Side-chain replacements in an antibody against a Kocuria YlxR domain protein

The target was a YlxR domain-containing protein from Kocuria. Its site combined nonpolar side chains on helices with loops rich in acidic and basic residues.

Target sequence: MSADSRRTCIGCRTTEHPDQLVRVVTEPTDSGLRAVVDRDGRLGGRGAWLHPSHECLDSALRRRAFRRAFRAVVDTEAVAPALDALLSTGAAPATGRTSADHSRPRTAARAVRPDR

The binder was an antibody Fv with these starting sequences: VH: EVQLVESGGGLVQPGGSLRLSCAASGFTFSIYSMNWVRQAPGKGLEWVGEIKSKDADYTTHYAESVKGRFTISRDDSKNSLYLQMNSLKTEDTAVYYCARADIIVLRRGGVIVTFDPWGQGTTVTVSS VL: DIVMTQTPLSLSVTPGQPASISCKSSQSLLDSYGYTLLNWVLQKPGQSPQRLIYEVSKRFSGVPDRFSGSGSGTDFTLKISRVEAEDVGVYYCMQGRIPRTFGQGTKLEIK

In silico complex, binder last:
Amino acid sequence: MSADSRRTCIGCRTTEHPDQLVRVVTEPTDSGLRAVVDRDGRLGGRGAWLHPSHECLDSALRRRAFRRAFRAVVDTEAVAPALDALLSTGAAPATGRTSADHSRPRTAARAVRPDR
Amino acid sequence: EVQLVESGGGLVQPGGSLRLSCAASGFTFSIYSMNWVRQAPGKGLEWVGEIKSKDADYTTHYAESVKGRFTISRDDSKNSLYLQMNSLKTEDTAVYYCARADIIVLRRGGVIVTFDPWGQGTTVTVSS
Amino acid sequence: DIVMTQTPLSLSVTPGQPASISCKSSQSLLDSYGYTLLNWVLQKPGQSPQRLIYEVSKRFSGVPDRFSGSGSGTDFTLKISRVEAEDVGVYYCMQGRIPRTFGQGTKLEIK
Repeated sequence: MSADSRRTCIGCRTTEHPDQLVRVVTEPTDSGLRAVVDRDGRLGGRGAWLHPSHECLDSALRRRAFRRAFRAVVDTEAVAPALDALLSTGAAPATGRTSADHSRPRTAARAVRPDR
Repeated sequence: EVQLVESGGGLVQPGGSLRLSCAASGFTFSIYSMNWVRQAPGKGLEWVGEIKSKDADYTTHYAESVKGRFTISRDDSKNSLYLQMNSLKTEDTAVYYCARADIIVLRRGGVIVTFDPWGQGTTVTVSS
Repeated sequence: DIVMTQTPLSLSVTPGQPASISCKSSQSLLDSYGYTLLNWVLQKPGQSPQRLIYEVSKRFSGVPDRFSGSGSGTDFTLKISRVEAEDVGVYYCMQGRIPRTFGQGTKLEIK
């Protein structure tokens, strides 16, 4: 039996169904780690979850939540533009997995990524 | 409504110092890397340097031509970017632009850095 | 530092005719994801610079489709299929590695 698939937003600390959040992972670069939004749910590694909003991103930055979640200094400059791209296309947040058999009573609309 | 406004330019003698400011509005300043770019009279654009956000420990990078003389800083509580220029030379004479790093995230996880918006610029003249 | 070399430095074009601007980098601009870190910037007379093209060939919103970029490795080209009066200005290529560098600029004029 799968566990409850709900995730906690690192910005506002509210627990949600994953389809209301975006997954953020790190990737190595020449100058260290960069935080990236995992639109397809296909990137490996340690993940953190965030509401796709500037309000929650700002809160996560103030709380140093990315550093805590990834246990490393990460460059977060790519997160805001990834959220902007997601919101401007109307695409729903990507979910890494869905636990339909344990879905919570969430009413948020589900959307499909537009560019796959 | 996204705006950047530079100020603090002026006339200064070689060897002098000057501090430029850039006031940001219409966006969440604290999450963006910020840049300085300059343009000498009648010449092309030259990147001066960048400062990253707090999560990247405000890391800075500089063009070789200004390294050791210029310091980029920011105050996120004031939505402001700064350029401290020391040991000024006549070749530092230019219009100085602040620019927001606009990151385009690509499908495979790569990023492209562009600049948008740019401010209107502030003029620094270094002359005997 | 990566040196960006533009040719020509000045270009005078009859309206309606094509224009072509070359940009050459001293090193490959290909990153580990297979993207090429080359952008084009336009500065119209009396204005601040504005973005034009990213990742070699991708136009920003509002950029007319008469602008096209191409190239790979170290050799890049910006073309304007039919130059219009509003296209006058100085065109810069810029490479995206640190330290970032611009080409010298190509001034486009109408003759």

Nothing was measured experimentally; all structures and binding effects were computational predictions. Numbering is sequential along each chain, not by an antibody scheme, and binder residues are marked heavy or light.

Initially, heavy CDR-H1 lay near target L57 and L61, CDR-H2 met R67, D75 and E77, and CDR-H3 covered A78, P81 and A82. Each mutant was made from, and compared with, the best design so far, called the reference.

Engineered together into the starting reference, heavy I103W and G109N greatly loosened predicted binding. Heavy I103 had rested against target E77, A78 and P81, while heavy G109 only grazed the target. The mutant could not be placed reliably. Tryptophan may have been too bulky, but the two effects were not separated.

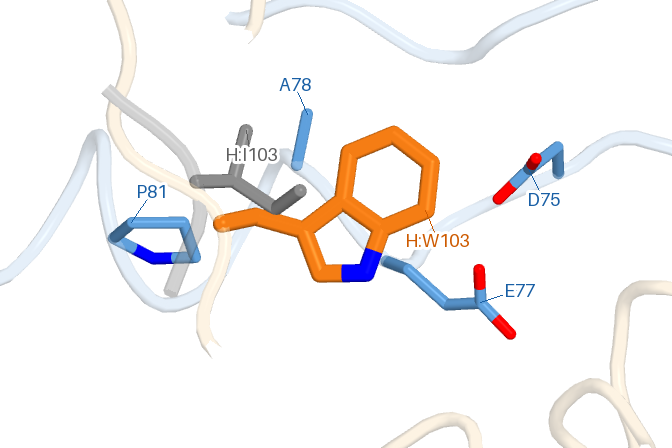
Heavy I103W, with the old side chain gray, the new one orange, and target D75, E77, A78 and P81 blue. Each close-up shows one of several predicted models, with close polar atoms joined by dashes; the text follows the consensus of the predictions, so the two can differ.

Following heavy V105I, the antibody was predicted to bind more weakly. Valine had fitted against target A78 and A82, and isoleucine gave no dependable model of the complex. This helical surface probably left little room for an extra carbon.

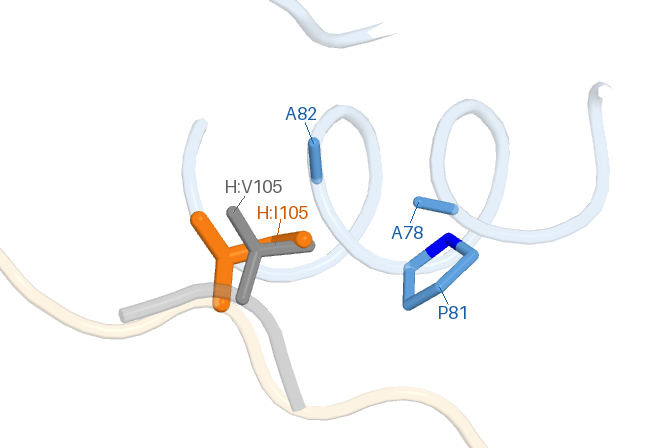
Heavy V105I, overlaid on the earlier pose beside target A78, P81 and A82.

The computed outcome for heavy K52H with V105T was a large loss. Lysine had formed salt bridges with target D75 and E77, which a shorter, mostly neutral histidine would struggle to keep. Threonine brought a hydroxyl to a nonpolar contact. Either could explain why no clear binding mode emerged.

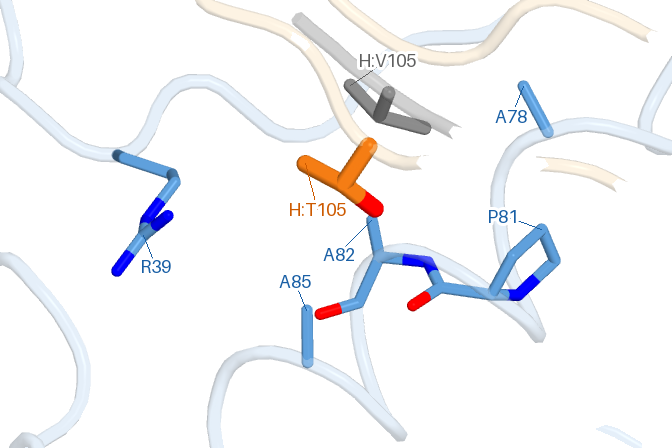
Heavy V105T, overlaid on the earlier pose near target A78, P81 and A82.

For heavy V111E, predicted affinity fell sharply. Valine had leaned on target R34. Although glutamate might seem a natural partner for arginine, the mutant's placement was uncertain, suggesting that nonpolar contact mattered more here than opposite charge.

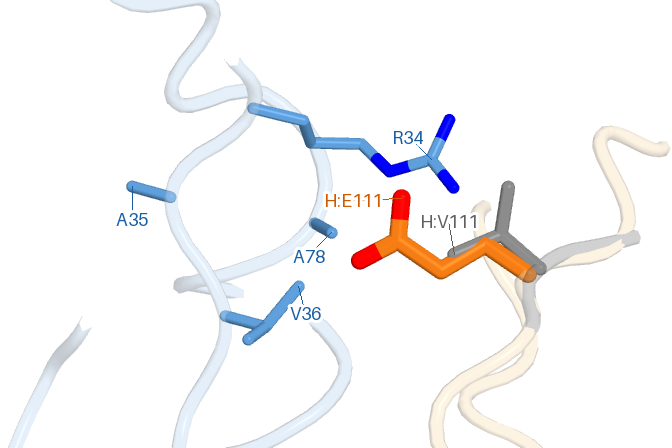
Heavy V111E, superimposed on the earlier pose near target R34, V36 and A78.

Introduced into the reference, heavy V113Y tightened predicted binding. Valine had made no consistent contact, whereas tyrosine lay against target E77 and hydrogen-bonded to it, plausibly owing to its longer reach and hydroxyl. The antibody shifted, adding packing between heavy K52 and target D75, and between heavy K54 and target R64. This mutant became the reference.

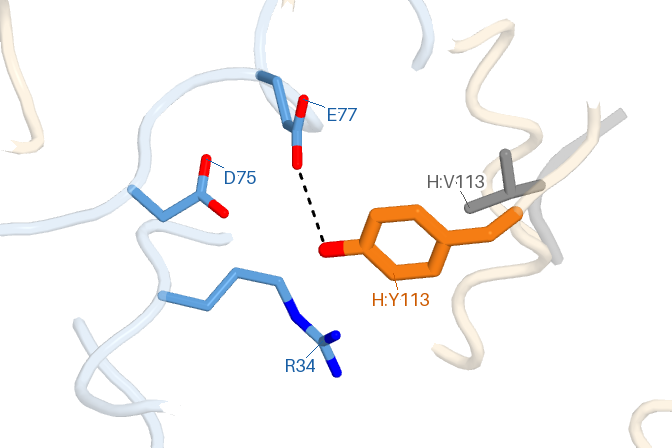
Heavy V113Y with target R34, D75 and E77.

After light Y33F, modelled binding was weaker. The ring still touched target E27 and now met L43, but the hydrogen bond to E27 disappeared, a likely cost of removing the hydroxyl. As the pose changed, heavy I31 and K54 also lost their packing against target L61 and R64, respectively.

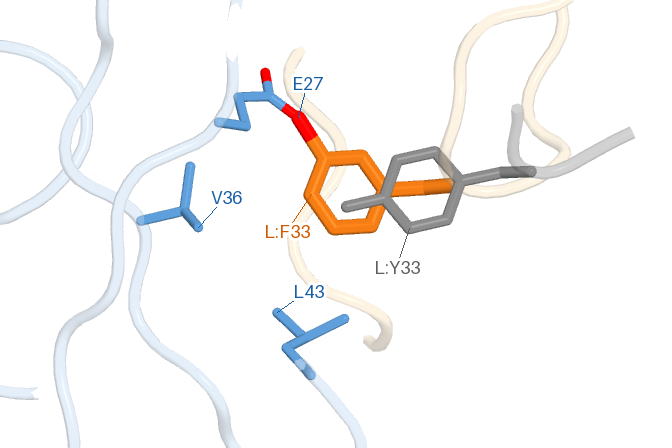
Light Y33F with target E27, V36 and L43.

The predicted result of heavy V111P was a large loss. Valine's contact with target R34 gave way to a complex with no reliable arrangement. Proline restricts the backbone and lacks an amide hydrogen, so it may have distorted the loop.

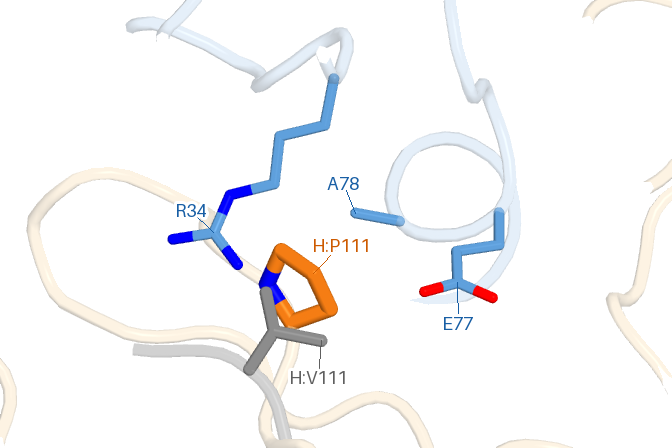
Heavy V111P with target R34, E77 and A78.

For heavy R100G, computed affinity fell. Neither residue touched the target consistently, yet the antibody moved, and heavy K52 and Y113 lost packing against target D75 and E77, respectively. Arginine perhaps supported a CDR-H3 shape that flexible glycine could not hold.

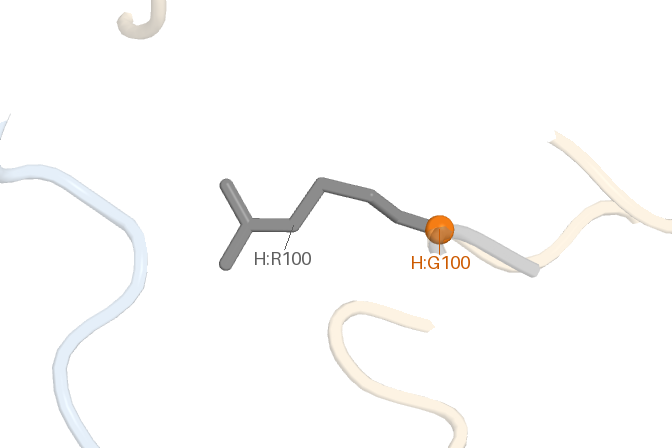
Heavy R100G, with the old binder overlaid on the new pose.

Built into the reference, heavy D102T and I103T loosened predicted binding severely. Aspartate had formed a salt bridge with target R116, and isoleucine had covered target E77, A78 and P81. No trustworthy pose remained. The lost charge, the reduced nonpolar surface or both could have been responsible.

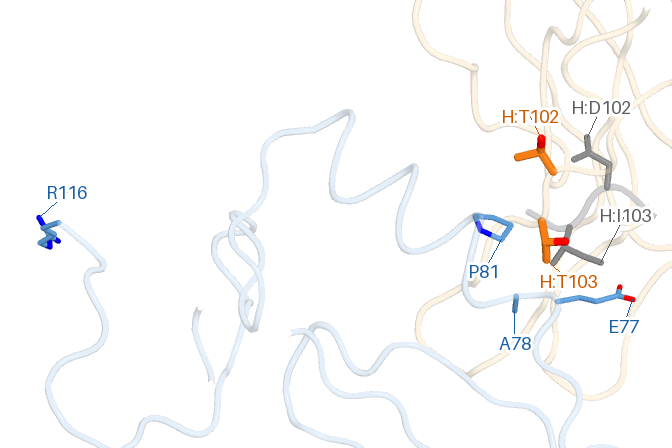
Heavy D102T and I103T with target E77, A78, P81 and R116.

With heavy I103H alone, the antibody was expected to bind far more weakly. Isoleucine's fit against target E77, A78 and P81 was replaced by no well-defined interface. This single replacement suggested that an aliphatic side chain suited the patch better than a flat, polar ring.

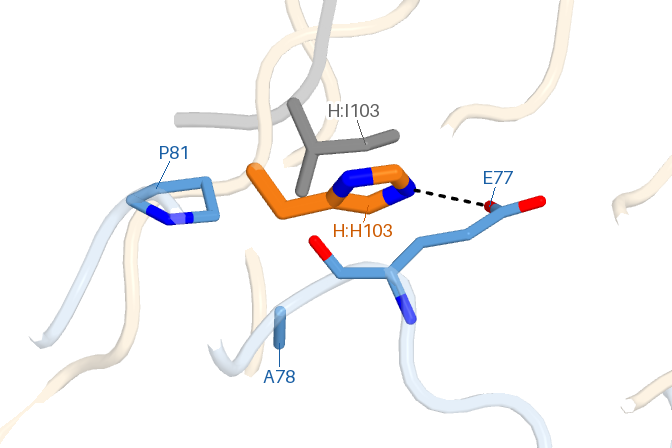
Heavy I103H with target E77, A78 and P81.

The modelled outcome for heavy Y32F was a loss. Removing the hydroxyl altered the pose, but neither ring held a persistent target contact, so the contacts did not explain the result.

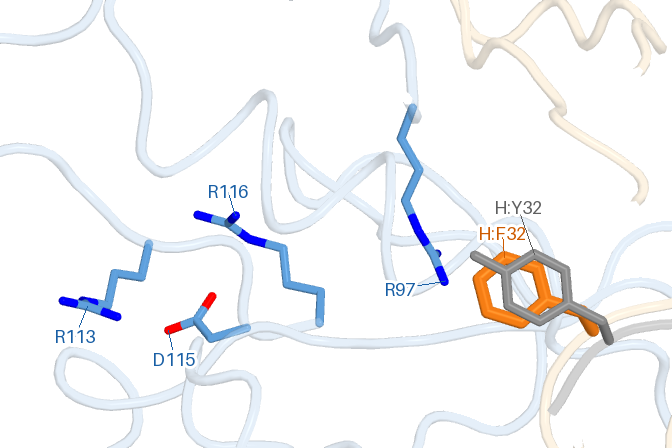
Heavy Y32F with target R97, R113, D115 and R116.

For heavy V105D with Y113I, predicted affinity dropped steeply. Valine had sat against target A78, P81 and A82, where burying a charge would probably be costly, and isoleucine could not reproduce tyrosine's hydrogen bond to target E77. The complex was poorly defined, and neither replacement could be blamed alone.

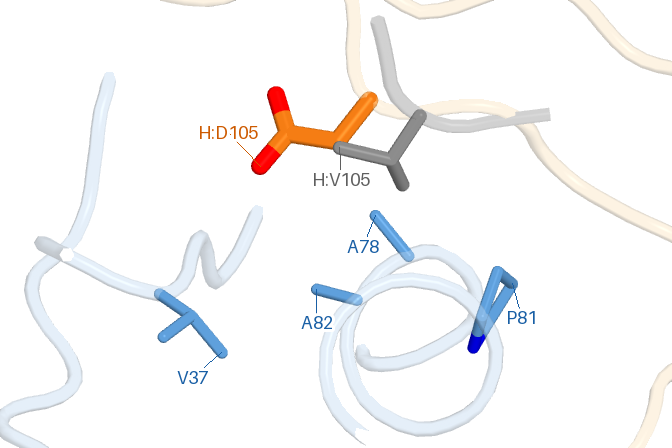
Heavy V105D with target V37, A78, P81 and A82.

Placed in the reference, heavy I31Q tightened computed binding. Isoleucine had contacted target L61. In an adjusted pose, glutamine touched both L57 and L61 and hydrogen-bonded to the side chain and backbone of target H54. Engaging the histidine while still covering the leucines probably helped. The replacement was carried forward.

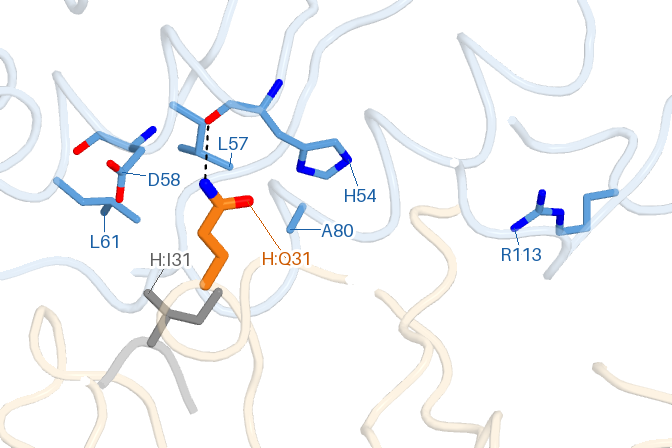
Heavy I31Q with target H54, L57, D58 and L61.

Following heavy I103N and light R59F, predicted binding was much weaker. Asparagine exchanged packing against target E77 and A78 for a hydrogen bond to E77, while light position 59 made no lasting contact with either side chain. Among other rearrangements, heavy Y113 switched its hydrogen bond from target E77 to R34. Lost nonpolar packing was a plausible cause, consistent with the other replacements of heavy I103, though a light-chain effect was not excluded.

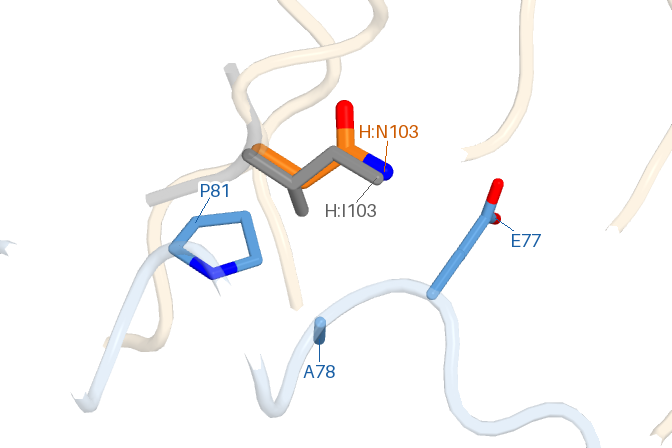
Heavy I103N with target E77, A78 and P81.

The computed outcome for heavy S53L with K54I was a gain. Serine had only brushed target T76, whereas leucine settled against T76 and E77. Isoleucine removed a positive charge from beside target R64 and packed against L61 and R64. The shifted pose also added packing by heavy Q31, S33 and D55. Fuller contact and reduced repulsion may both have contributed, and the pair entered the reference together.

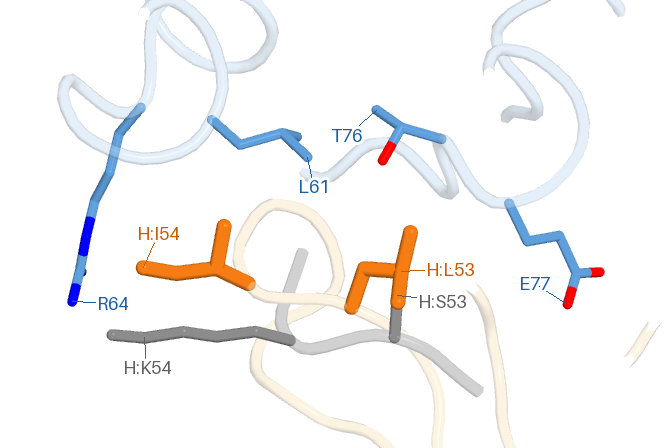
Heavy S53L and K54I with target L61, R64, T76 and E77.

For heavy L53Y, expected affinity fell greatly. Tyrosine kept leucine's contacts with target T76 and E77 and added hydrogen bonds to both. However, the antibody moved: heavy I54 and D55 lost packing against target R64, and heavy D55 lost its hydrogen bond to the backbone of target R67. Accommodating the ring apparently cost more than the new contacts supplied.

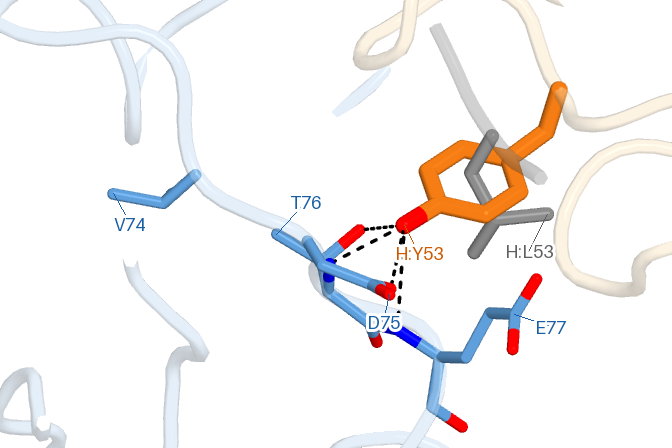
Heavy L53Y with target V74, D75, T76 and E77.

Engineered into the reference, heavy Q31V and L106Y roughly preserved predicted binding. Valine gave up glutamine's hydrogen bonds but still touched target H54, L57 and L61, and added D58 and A80. Heavy position 106 had no regular contact before or after. Broader packing in the shifted pose may have offset the lost bonds, although valine was not tested alone. The reference was retained.

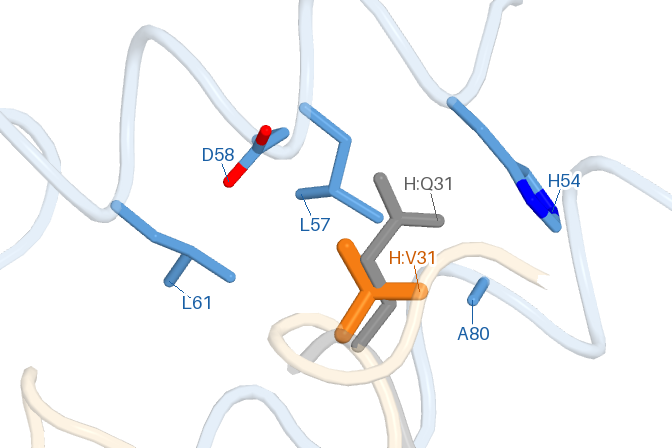
Heavy Q31V with target H54, L57, D58, L61 and A80.

The best design overall carried heavy I31Q, S53L, K54I and V113Y. It had a confidently modelled interface and was predicted to bind far better than the start.

Final sequences: VH: EVQLVESGGGLVQPGGSLRLSCAASGFTFSQYSMNWVRQAPGKGLEWVGEIKLIDADYTTHYAESVKGRFTISRDDSKNSLYLQMNSLKTEDTAVYYCARADIIVLRRGGVIYTFDPWGQGTTVTVSS VL: DIVMTQTPLSLSVTPGQPASISCKSSQSLLDSYGYTLLNWVLQKPGQSPQRLIYEVSKRFSGVPDRFSGSGSGTDFTLKISRVEAEDVGVYYCMQGRIPRTFGQGTKLEIK

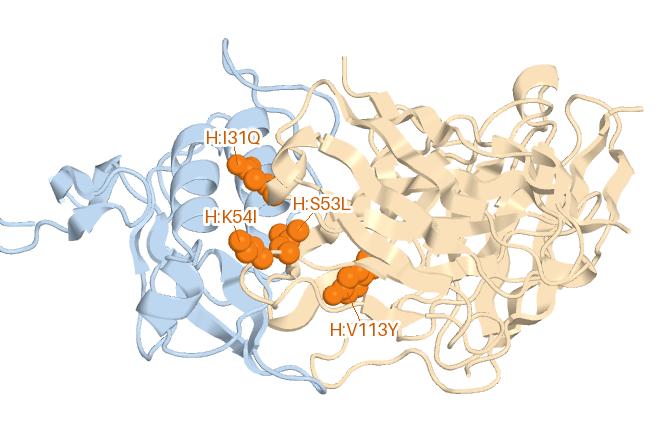
The final complex, with the target pale blue, the binder pale orange and side chains that differ from the start as orange spheres.

The predictions favored an interface carried by the heavy chain and centered on target E77. Heavy K52 supplied a positive charge to target D75 and E77, while heavy S33 and Y113 supplied hydrogen bonds to the same glutamate. Nearby, aliphatic side chains of the appropriate size were preferred: heavy L53 against target T76, heavy I54 against target L61 and R64, heavy I103 against target A78, and valines at heavy 105 and 111. At heavy 31, the models favored reaching target H54 while covering L57 and L61, as glutamine did.

The predictions argued against rings at heavy 53 and 103, polar replacements of heavy I103, extra bulk at heavy 105, and glutamate or proline at heavy 111. They also favored keeping the hydroxyls of light Y33 and heavy Y32, and the arginine at heavy 100. Added hydrogen bonds were best avoided where they came at the expense of the surrounding fit.